A nanobody against holo-[acyl-carrier-protein] synthase

A tryptophan in a glycine-rich loop is the landmark of this site on holo-[acyl-carrier-protein] synthase from Phycisphaerae. The helices beside it present a mix of aromatic and charged side chains. All structures and binding outcomes here are computed predictions, and none has been measured.

Target sequence: MIAHGIDITEVPRIASMLRDHGDAFWTRVYTPAERSYCEANPARCPEHAAARFAAKEAVFKALGTGWAGGVAWTDCEVVHEPSGRPAVVLRGRALEIARAMGITRWSLSLTHTESQAAASAIAS

Starting nanobody: QVQLQESGGGLVQAGGSLRLSCVASGRTLSTVATVWFRQAPGKERKFVAAILGSNTYYAESVKGRFTISRDNAKNTVHLQMNSLKPEDTAVYYCHSKSKFDVVDYWGKGTQVTVSS

Here is the predicted structure of the unmutated complex.
């Protein structure tokens, strides 16, 4: 294990950002594929979006930058393996940092309730 | 409305020093991240340094030479640039960032030119 990050995100906070800002918040934080995944289930869209937000935060903490250390939110994309398991794809500055740290693999776990979403990211 | 104003750029010989400042209005810099980027002609903007709370972050190319700091009383972030190299020549931009921003807040930039 090279690094680890964890984050909790309030679902209502994400819901209000999506409601109040729409495309502006979507495009700033989420890739088109992530947005499509979230919107495919409108009833749980805020929960899925919050889970992805928490996942990005967890990954950035593991990289030592947090959201403030020069990475873009879309440098981190949550995808799904054929099994349905969530996984992480990095690009841009986040990928550069991960490479410099010797990271070759991510293990991602997501969970949520109506009110909170959490993510754990382990880099190895 | 958030406004950022950079200052302190100029022409300096290699090995020299400059101190950049970013003054903000409409936003309290102690509550958000302030990030310096630089852009050389024909290149993409590149991350230089950031400050959030007591945490500081640096690009590898500037570690040990540049120091970012914040003066809360003046609502100003500084970038102290020492041991300057010709490769540091760029327009330096101040960027204000919070977790839930939906728009980008940038200053107009300040030119730094390092002659050999």
């Amino acid at each position: 294990m090279i690094a680890h990050g964890i984050d909790i995100t309030e679902v209502p906070r994400i819901a209000s950002m999506l409601r109040d800002h729409g495309d502006a918040f979507w495009t700033r934080v989420y890739t088109p594929a992530e947005r499509s995944y979230c919107e495919a289930n409108p009833a749980r869209c805020p929960e899925h979006a919050a889970a992805r937000f928490a996942a990005k935060e967890a990954v950035f903490k593991a990289l030592g930058t947090g959201w403030a250390g020069g990475v873009a939110w879309t440098d981190c994309e949550v995808v799904h393996e054929p099994s349905g398991r969530p996984a992480v794809v990095l690009r841009g500055r986040a990928l550069e940092i991960a490479r410099a740290m010797g990271i070759t693999r991510w293990s991602l776990s997501l969970t949520h309730t109506e009110s909170q979403a959490a993510a754990s990211a382990i880099a190895s | 409305q958030v406004q950022l104003q950079e200052s302190g750029g100029g022409l300096v010989q290699a090995g020299g020093s400059l101190r950049l400042s970013c003054v903000a209005s409409g936003r309290t810099l102690s509550t958000v991240a302030t990030v310096w980027f630089r852009q050389a002609p024909g290149k993409e903007r590149k991350f230089v340094a950031a400050i959030l709370g007591s945490n500081t972050y640096y690009a590898e190319s500037v570690k040990g030479r540049f120091t970012i700091s914040r003066d809360n009383a003046k609502n100003t972030v500084h970038l102290q640039m020492n041991s300057l190299k010709p490769e540091d020549t760029a327009v330096y931009y101040c960027h204000s960032k919070s977790k839930f921003d939906v728009v980008d807040y940038w200053g107009k930039g300040t030119q730094v030119t390092v002659s050999s």

Numbering runs sequentially along each chain, without an antibody scheme. The tryptophan is target W67, and binder A33, F47, L52, Y57 and K97 gather around its loop, while the rest of the CDR3 contacts fall mostly on the helices. All mutations are in the binder. Each variant is built on, and compared with, the best design so far, which I call the template.

1. Y57W changes a CDR2 tyrosine lying against target T65 and G69, and S98R a CDR3 serine that grazes target W67. The pair likely favors complex formation and becomes the template. Binder W57 keeps the old contacts, adds A68 and hydrogen-bonds to the G64 backbone, while R98 only brushes target R28 and W67. A broad indole plausibly suits a loop whose small residues leave backbone exposed, though the two mutations are not separated.

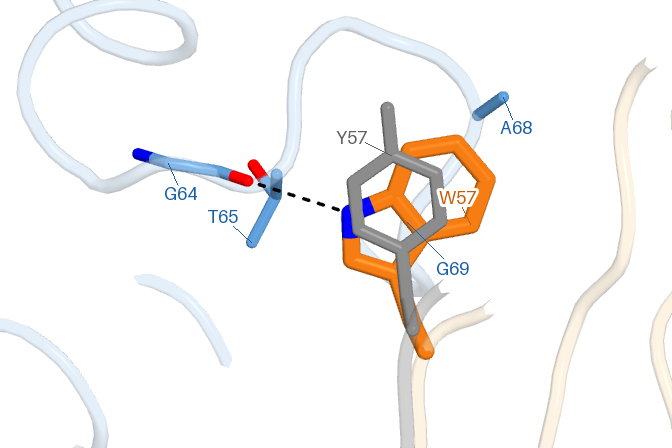
Y57W beside target G64, T65, A68 and G69, with the old side chain gray, the new one orange and target residues blue. In every panel, a dashed line is a polar contact in that particular model; only those that persist from model to model count as bonds in the text.

2. Consider V35T, R98W and V102E. Binder V35 just reaches target A68, R98 skims R28 and W67, and V102 rests on H21, A24 and F25. Relative to the template, predicted affinity is sharply lowered, and no reliable pose emerges. A carboxylate on that largely nonpolar helix surface could be costly, but the other mutations may contribute.

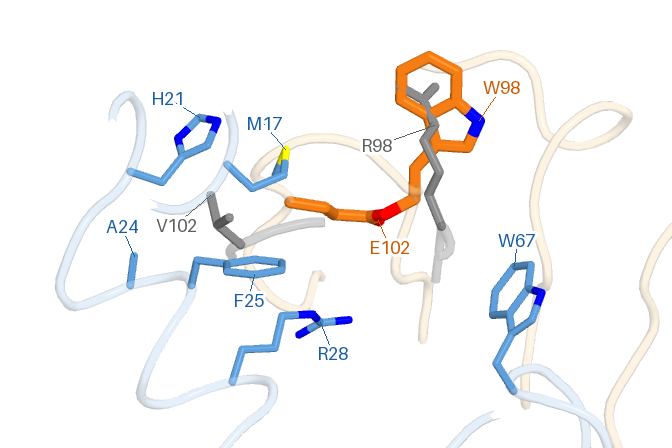
V102E and R98W overlaid on the template's pose, near target H21, A24, F25, R28 and W67.

3. L52W enlarges a CDR2 leucine touching target W67 and A68, and V102I extends the valine on H21, A24 and F25. Predicted binding is essentially preserved, and the template stays. Both new residues keep the same partners, and binder V103 gains a backbone hydrogen bond to target R28. The added bulk seems tolerated, with no net benefit.

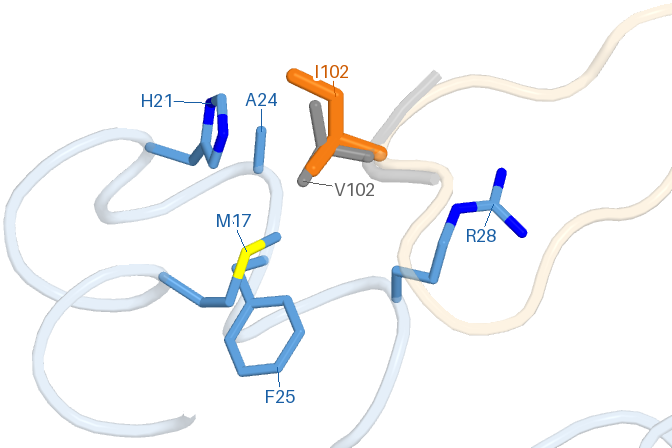
V102I with target M17, H21, A24, F25 and R28.

4. L52Y puts tyrosine in place of the leucine on target W67 and A68, again alongside V102I over the H21 helix. This is a predicted gain for binding, and both mutations carry forward. Their partners are unchanged, but binder A50 now meets target G69. Only position 52 differs from the previous variant, so tyrosine is preferred to tryptophan here, perhaps because the smaller ring lets CDR2 settle closer.

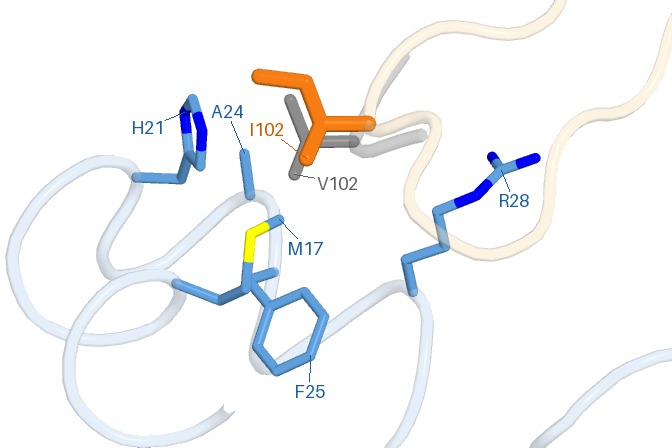
V102I in the L52Y variant, facing target H21, A24 and F25.

5. K97R replaces a lysine that lies along target W67 and hydrogen-bonds to the W67 and V71 backbones. F100M replaces a phenylalanine nestled among target R13, M17, F25 and F53. Together they likely disfavor complex formation strongly. Both new side chains retain those contacts, so the loss has no obvious explanation. Flexible methionine may fill the pocket less well than a rigid ring.

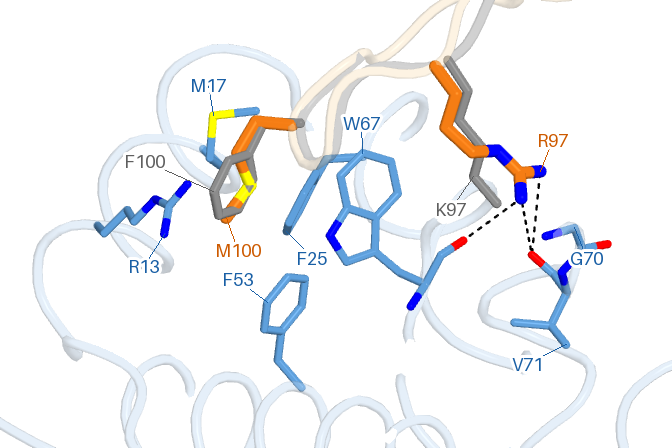
F100M and K97R with target R13, M17, F25, F53, W67 and V71.

6. Consider A59E, at the margin of the interface by target R93, with F100Q in the pocket lined by M17, F25 and F53. Modelled affinity falls far below the template's, and the binder cannot be placed with confidence. Burying a polar amide among those hydrophobic residues is the likelier problem, although A59E is not tested alone.

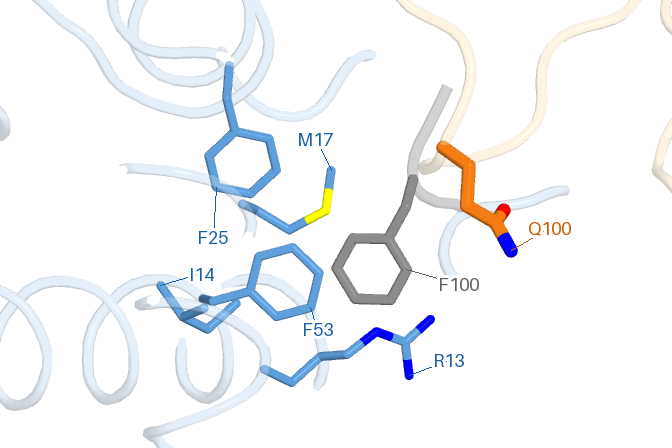
F100Q superposed on the template's pose, among target R13, I14, M17, F25 and F53.

7. Y52F removes a hydroxyl beside target W67 and A68, K97I replaces the lysine bonded to the loop backbone, and F100Y adds a hydroxyl in the F25 pocket. Predicted binding is greatly diminished. Binder F52 keeps its partners, but I97 touches W67 without hydrogen bonds, Y100 loses F25, and K99 loses target W73. Isoleucine has no side-chain donor for backbone carbonyls, which probably accounts for part of the drop.

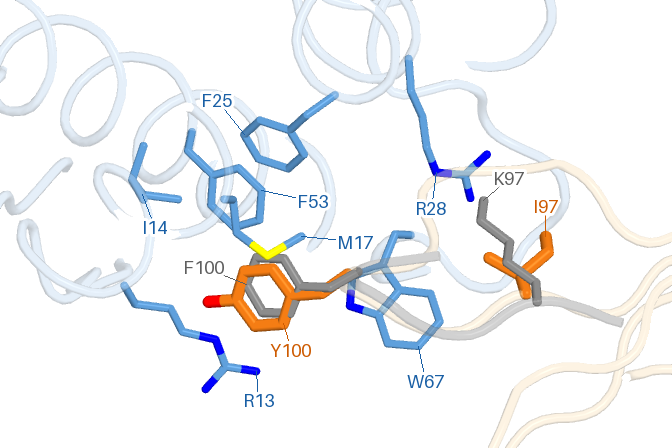
F100Y and K97I with target R13, M17, F25, F53 and W67.

8. T31S alters a CDR1 residue with no lasting target contact, and K97R the lysine bonded to target W67 and V71. The combination is a large predicted loss for binding. Binder R97 still bonds to V71 and now touches G70, but the hydrogen bond to W67 is gone. Binder A33 and Y52 also lose W67, and I102 loses F25, suggesting a looser fit in this combination.

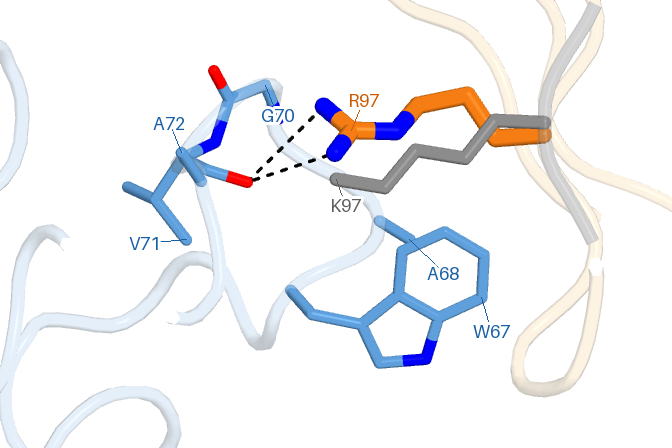
K97R against target W67, A68, G70, V71 and A72.

9. A33P and Y52W change residues that both lean on target W67 and A68, while I102V trims the contact with H21, A24 and F25. The set likely disfavors complex formation heavily. The pose shifts, binder P33 and W52 lose their hold on the target, and V102 merely skims R28. Since W52 and V102 each worked in earlier variants, I suspect the proline, which may distort CDR1.

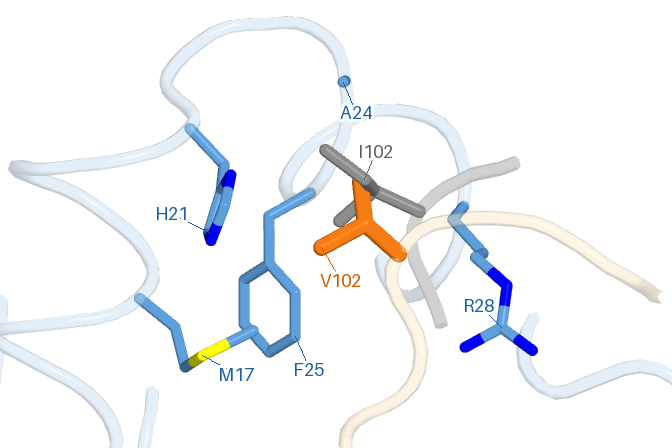
I102V with target M17, H21, A24, F25 and R28.

10. Consider A59R, on the fringe near target R93, with K99I. Binder K99 runs past target F53, W67 and W73 and forms a salt bridge with E57. Expected affinity is much lowered, with no trustworthy model of the complex. Lysine offers a greasy stem for the rings and a charged tip for the carboxylate, and isoleucine lacks that tip. R59 might also repel R93.

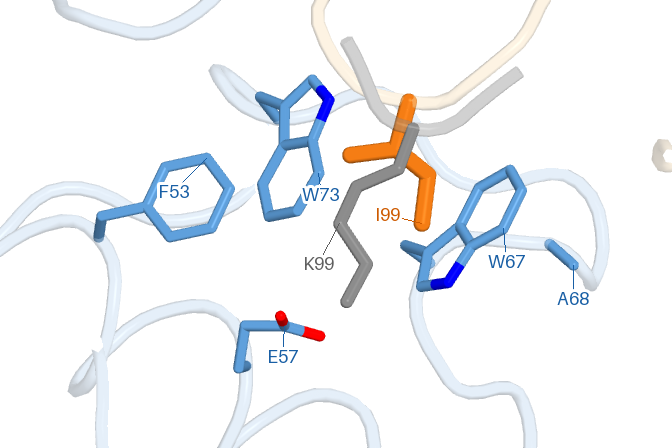
K99I laid onto the template's pose, with target F53, E57, W67 and W73.

11. W57Y replaces the indole bonded to target G64, K97R the lysine on W67 and V71, and I102V the isoleucine on H21, A24 and F25. Computed binding is severely diminished. Binder R97 keeps the lysine's hydrogen bonds, but Y57 touches only T65, V102 only H21, and A50 leaves G69. The thinner coverage of the loop points toward W57Y as a cause.

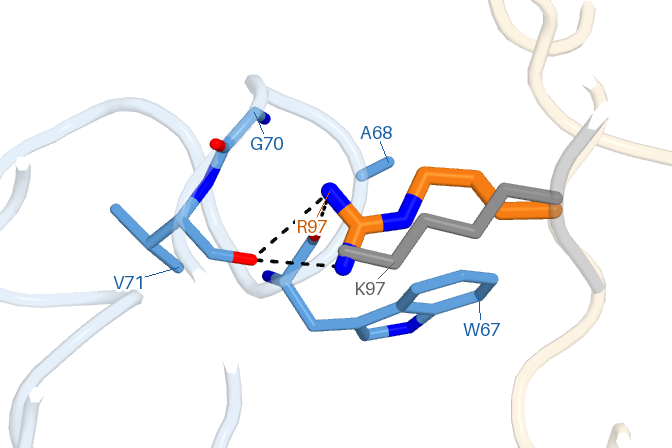
K97R with target W67, A68, G70 and V71.

12. Y52N removes the ring on target W67 and A68, F100Y alters the one in the F25 pocket, and D101G changes a residue whose backbone bonds to R28. This is a major predicted loss for binding, and the pose is uncertain. Lost aromatic surface, a buried hydroxyl and a floppier CDR3 could each be responsible.

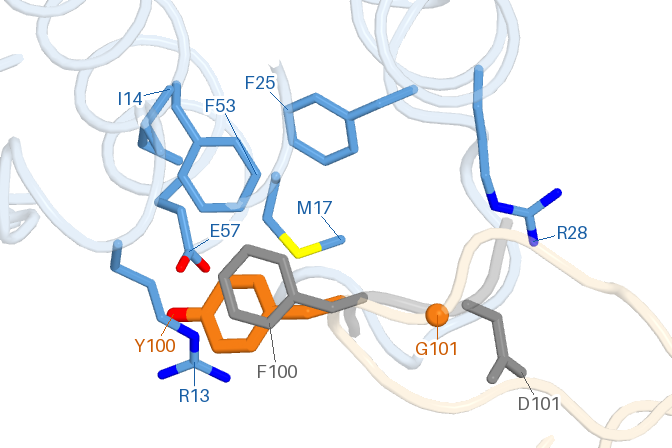
F100Y and D101G overlaid on the template's pose, near target R13, M17, F25, R28 and F53.

13. V32A shortens a CDR1 residue with no persistent target contact, joined by K97R at the W67 loop and I102V over the H21 helix. The trio likely favors complex formation and becomes the template. Binder R97 lies on W67 and bonds to the V71 backbone, despite approaching the like-charged R28. V102 touches H21 and F25, and A32 stays off the target. These contacts do not explain the gain. Variant 11 shares K97R and I102V, so the difference lies in keeping W57, adding A32, or both.

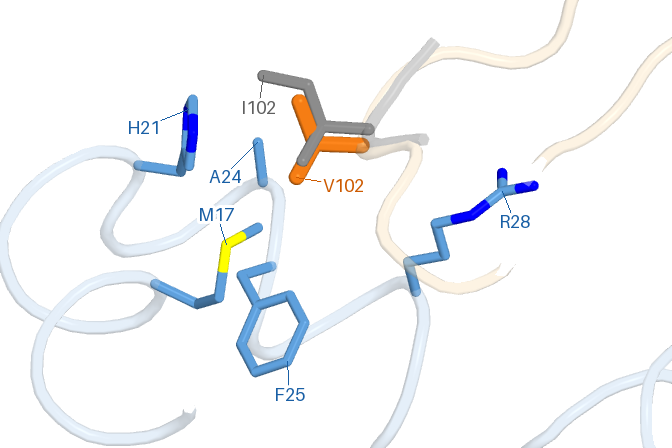
I102V in the variant with V32A and K97R, beside target H21, A24, F25 and R28.

14. Consider D101E and D104F, both facing target R28, which D101 engages through a backbone hydrogen bond and D104 through a salt bridge. Predicted affinity is neither appreciably raised nor lowered, and the template stands. Binder E101 hardly reaches R28, F104 lies against it, and F100 loses target F25. A ring against arginine may compensate for the lost polar bonds.

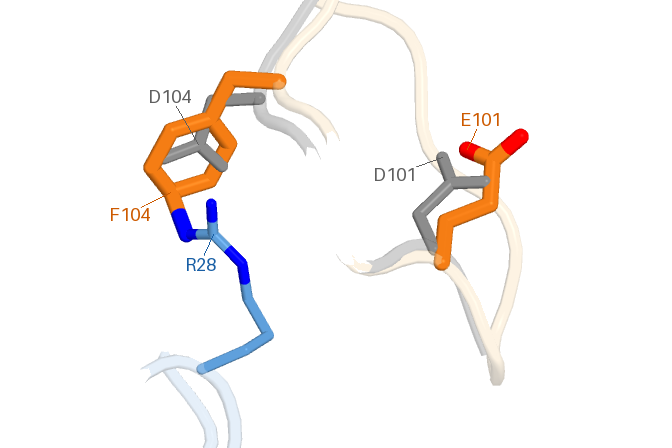
D104F and D101E around target R28.

15. A33I enlarges the alanine against target W67 and A68, and F100G deletes the side chain among R13, M17, F25 and F53. Modelled binding is drastically diminished, and no convincing pose is found. Glycine would leave the pocket empty, while isoleucine may crowd the loop.

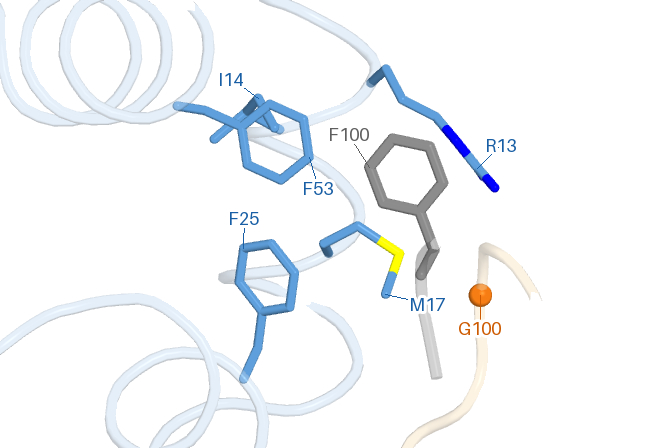
F100G superposed on the template's pose, with target R13, I14, M17, F25 and F53.

16. A50L enlarges the alanine touching target G69, F100V shrinks the ring in the F25 pocket, and D104F removes the salt bridge to R28. The result is a steep predicted loss for binding, without a dependable pose. D104F was tolerated in variant 14, so suspicion falls on a valine too short for the pocket or a leucine too large for the loop.

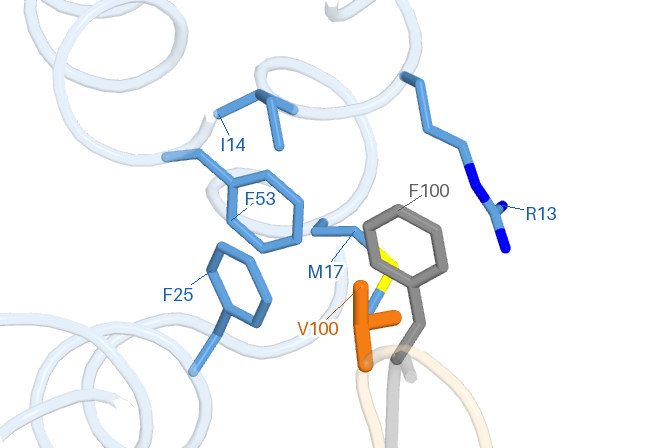
F100V laid onto the template's pose, among target R13, I14, M17, F25 and F53.

17. Y52H changes the ring on target W67 and A68, G53R a glycine without regular target contact, and W57Y the indole spanning G64 to G69. These CDR2 mutations likely disfavor complex formation. Binder H52 keeps its partners and R53 finds none. Y57 bonds to the T65 backbone instead of G64 and loses A68, while contact with G69 passes from binder A50 to F47. Smaller rings may cover this loop less effectively.

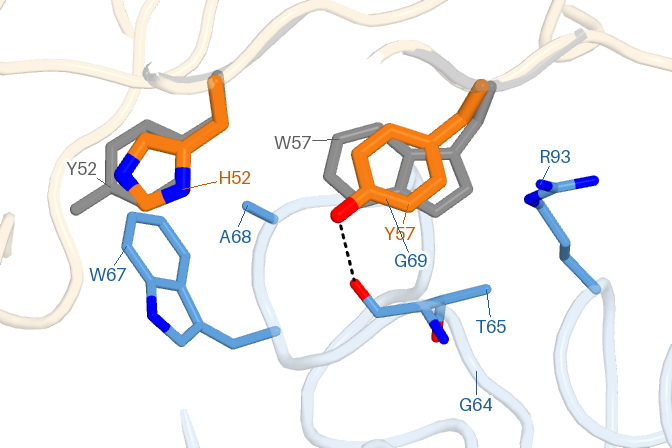
W57Y and Y52H with target G64, T65, W67, A68 and G69.

18. Consider R97K at target W67 and V71, K99V at the salt bridge to E57, and V103T, where the valine only grazes R28. Predicted affinity is greatly lowered, and the binder's placement is unresolved. Lysine served at 97 in earlier templates, so K99V is the stronger suspect: like K99I, it would leave E57 without its partner.

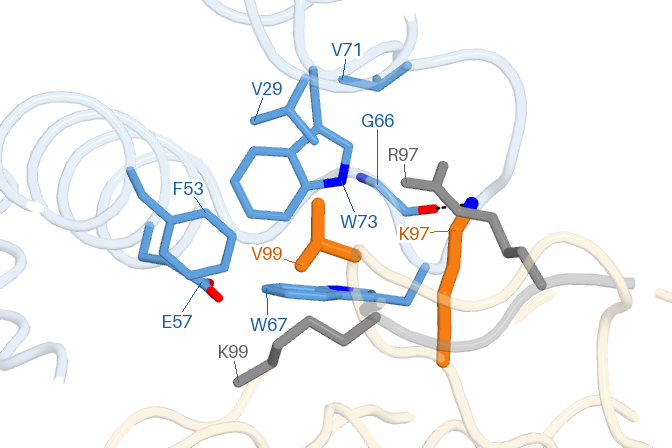
K99V and R97K overlaid on the template's pose, with target F53, E57, W67, V71 and W73.

Variant 13 is the best overall, with a confidently modelled interface and predicted binding far better than the starting nanobody's. It carries V32A, L52Y, Y57W, K97R and S98R, with position 102 back at valine.

Final nanobody: QVQLQESGGGLVQAGGSLRLSCVASGRTLSTAATVWFRQAPGKERKFVAAIYGSNTWYAESVKGRFTISRDNAKNTVHLQMNSLKPEDTAVYYCHSRRKFDVVDYWGKGTQVTVSS

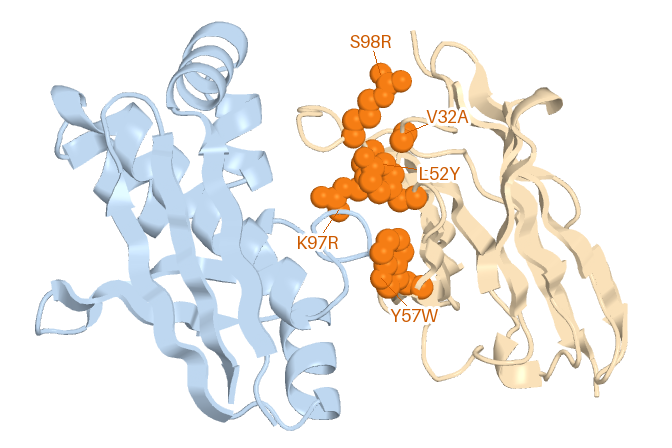
The final complex, with the target pale blue, the binder pale orange and side chains that differ from the start as orange spheres.

On the target's W67 loop, the predictions favor tryptophan at binder 57, tyrosine at 52 and alanines at 33 and 50. Position 97 appears to need a long hydrogen-bond donor for the loop backbone. Lysine serves, while arginine belongs to the best design but also to several much poorer ones.

On the helices, they favor phenylalanine at binder 100 among target R13, M17, F25 and F53, and lysine at 99 reaching past the aromatic rings to E57. Every variant replacing either fares far worse, though always with other mutations present. Valine or isoleucine suits 102, against target H21 and F25. The contacts with target R28 look more negotiable, since binder 101 and 104 can change together at little predicted cost.

The changes to avoid, as far as these combined mutations can show, are shrinking the ring at 57, putting proline or bulk at 33, enlarging 50, removing the charge at 99, giving up phenylalanine at 100 and placing an acid at 102.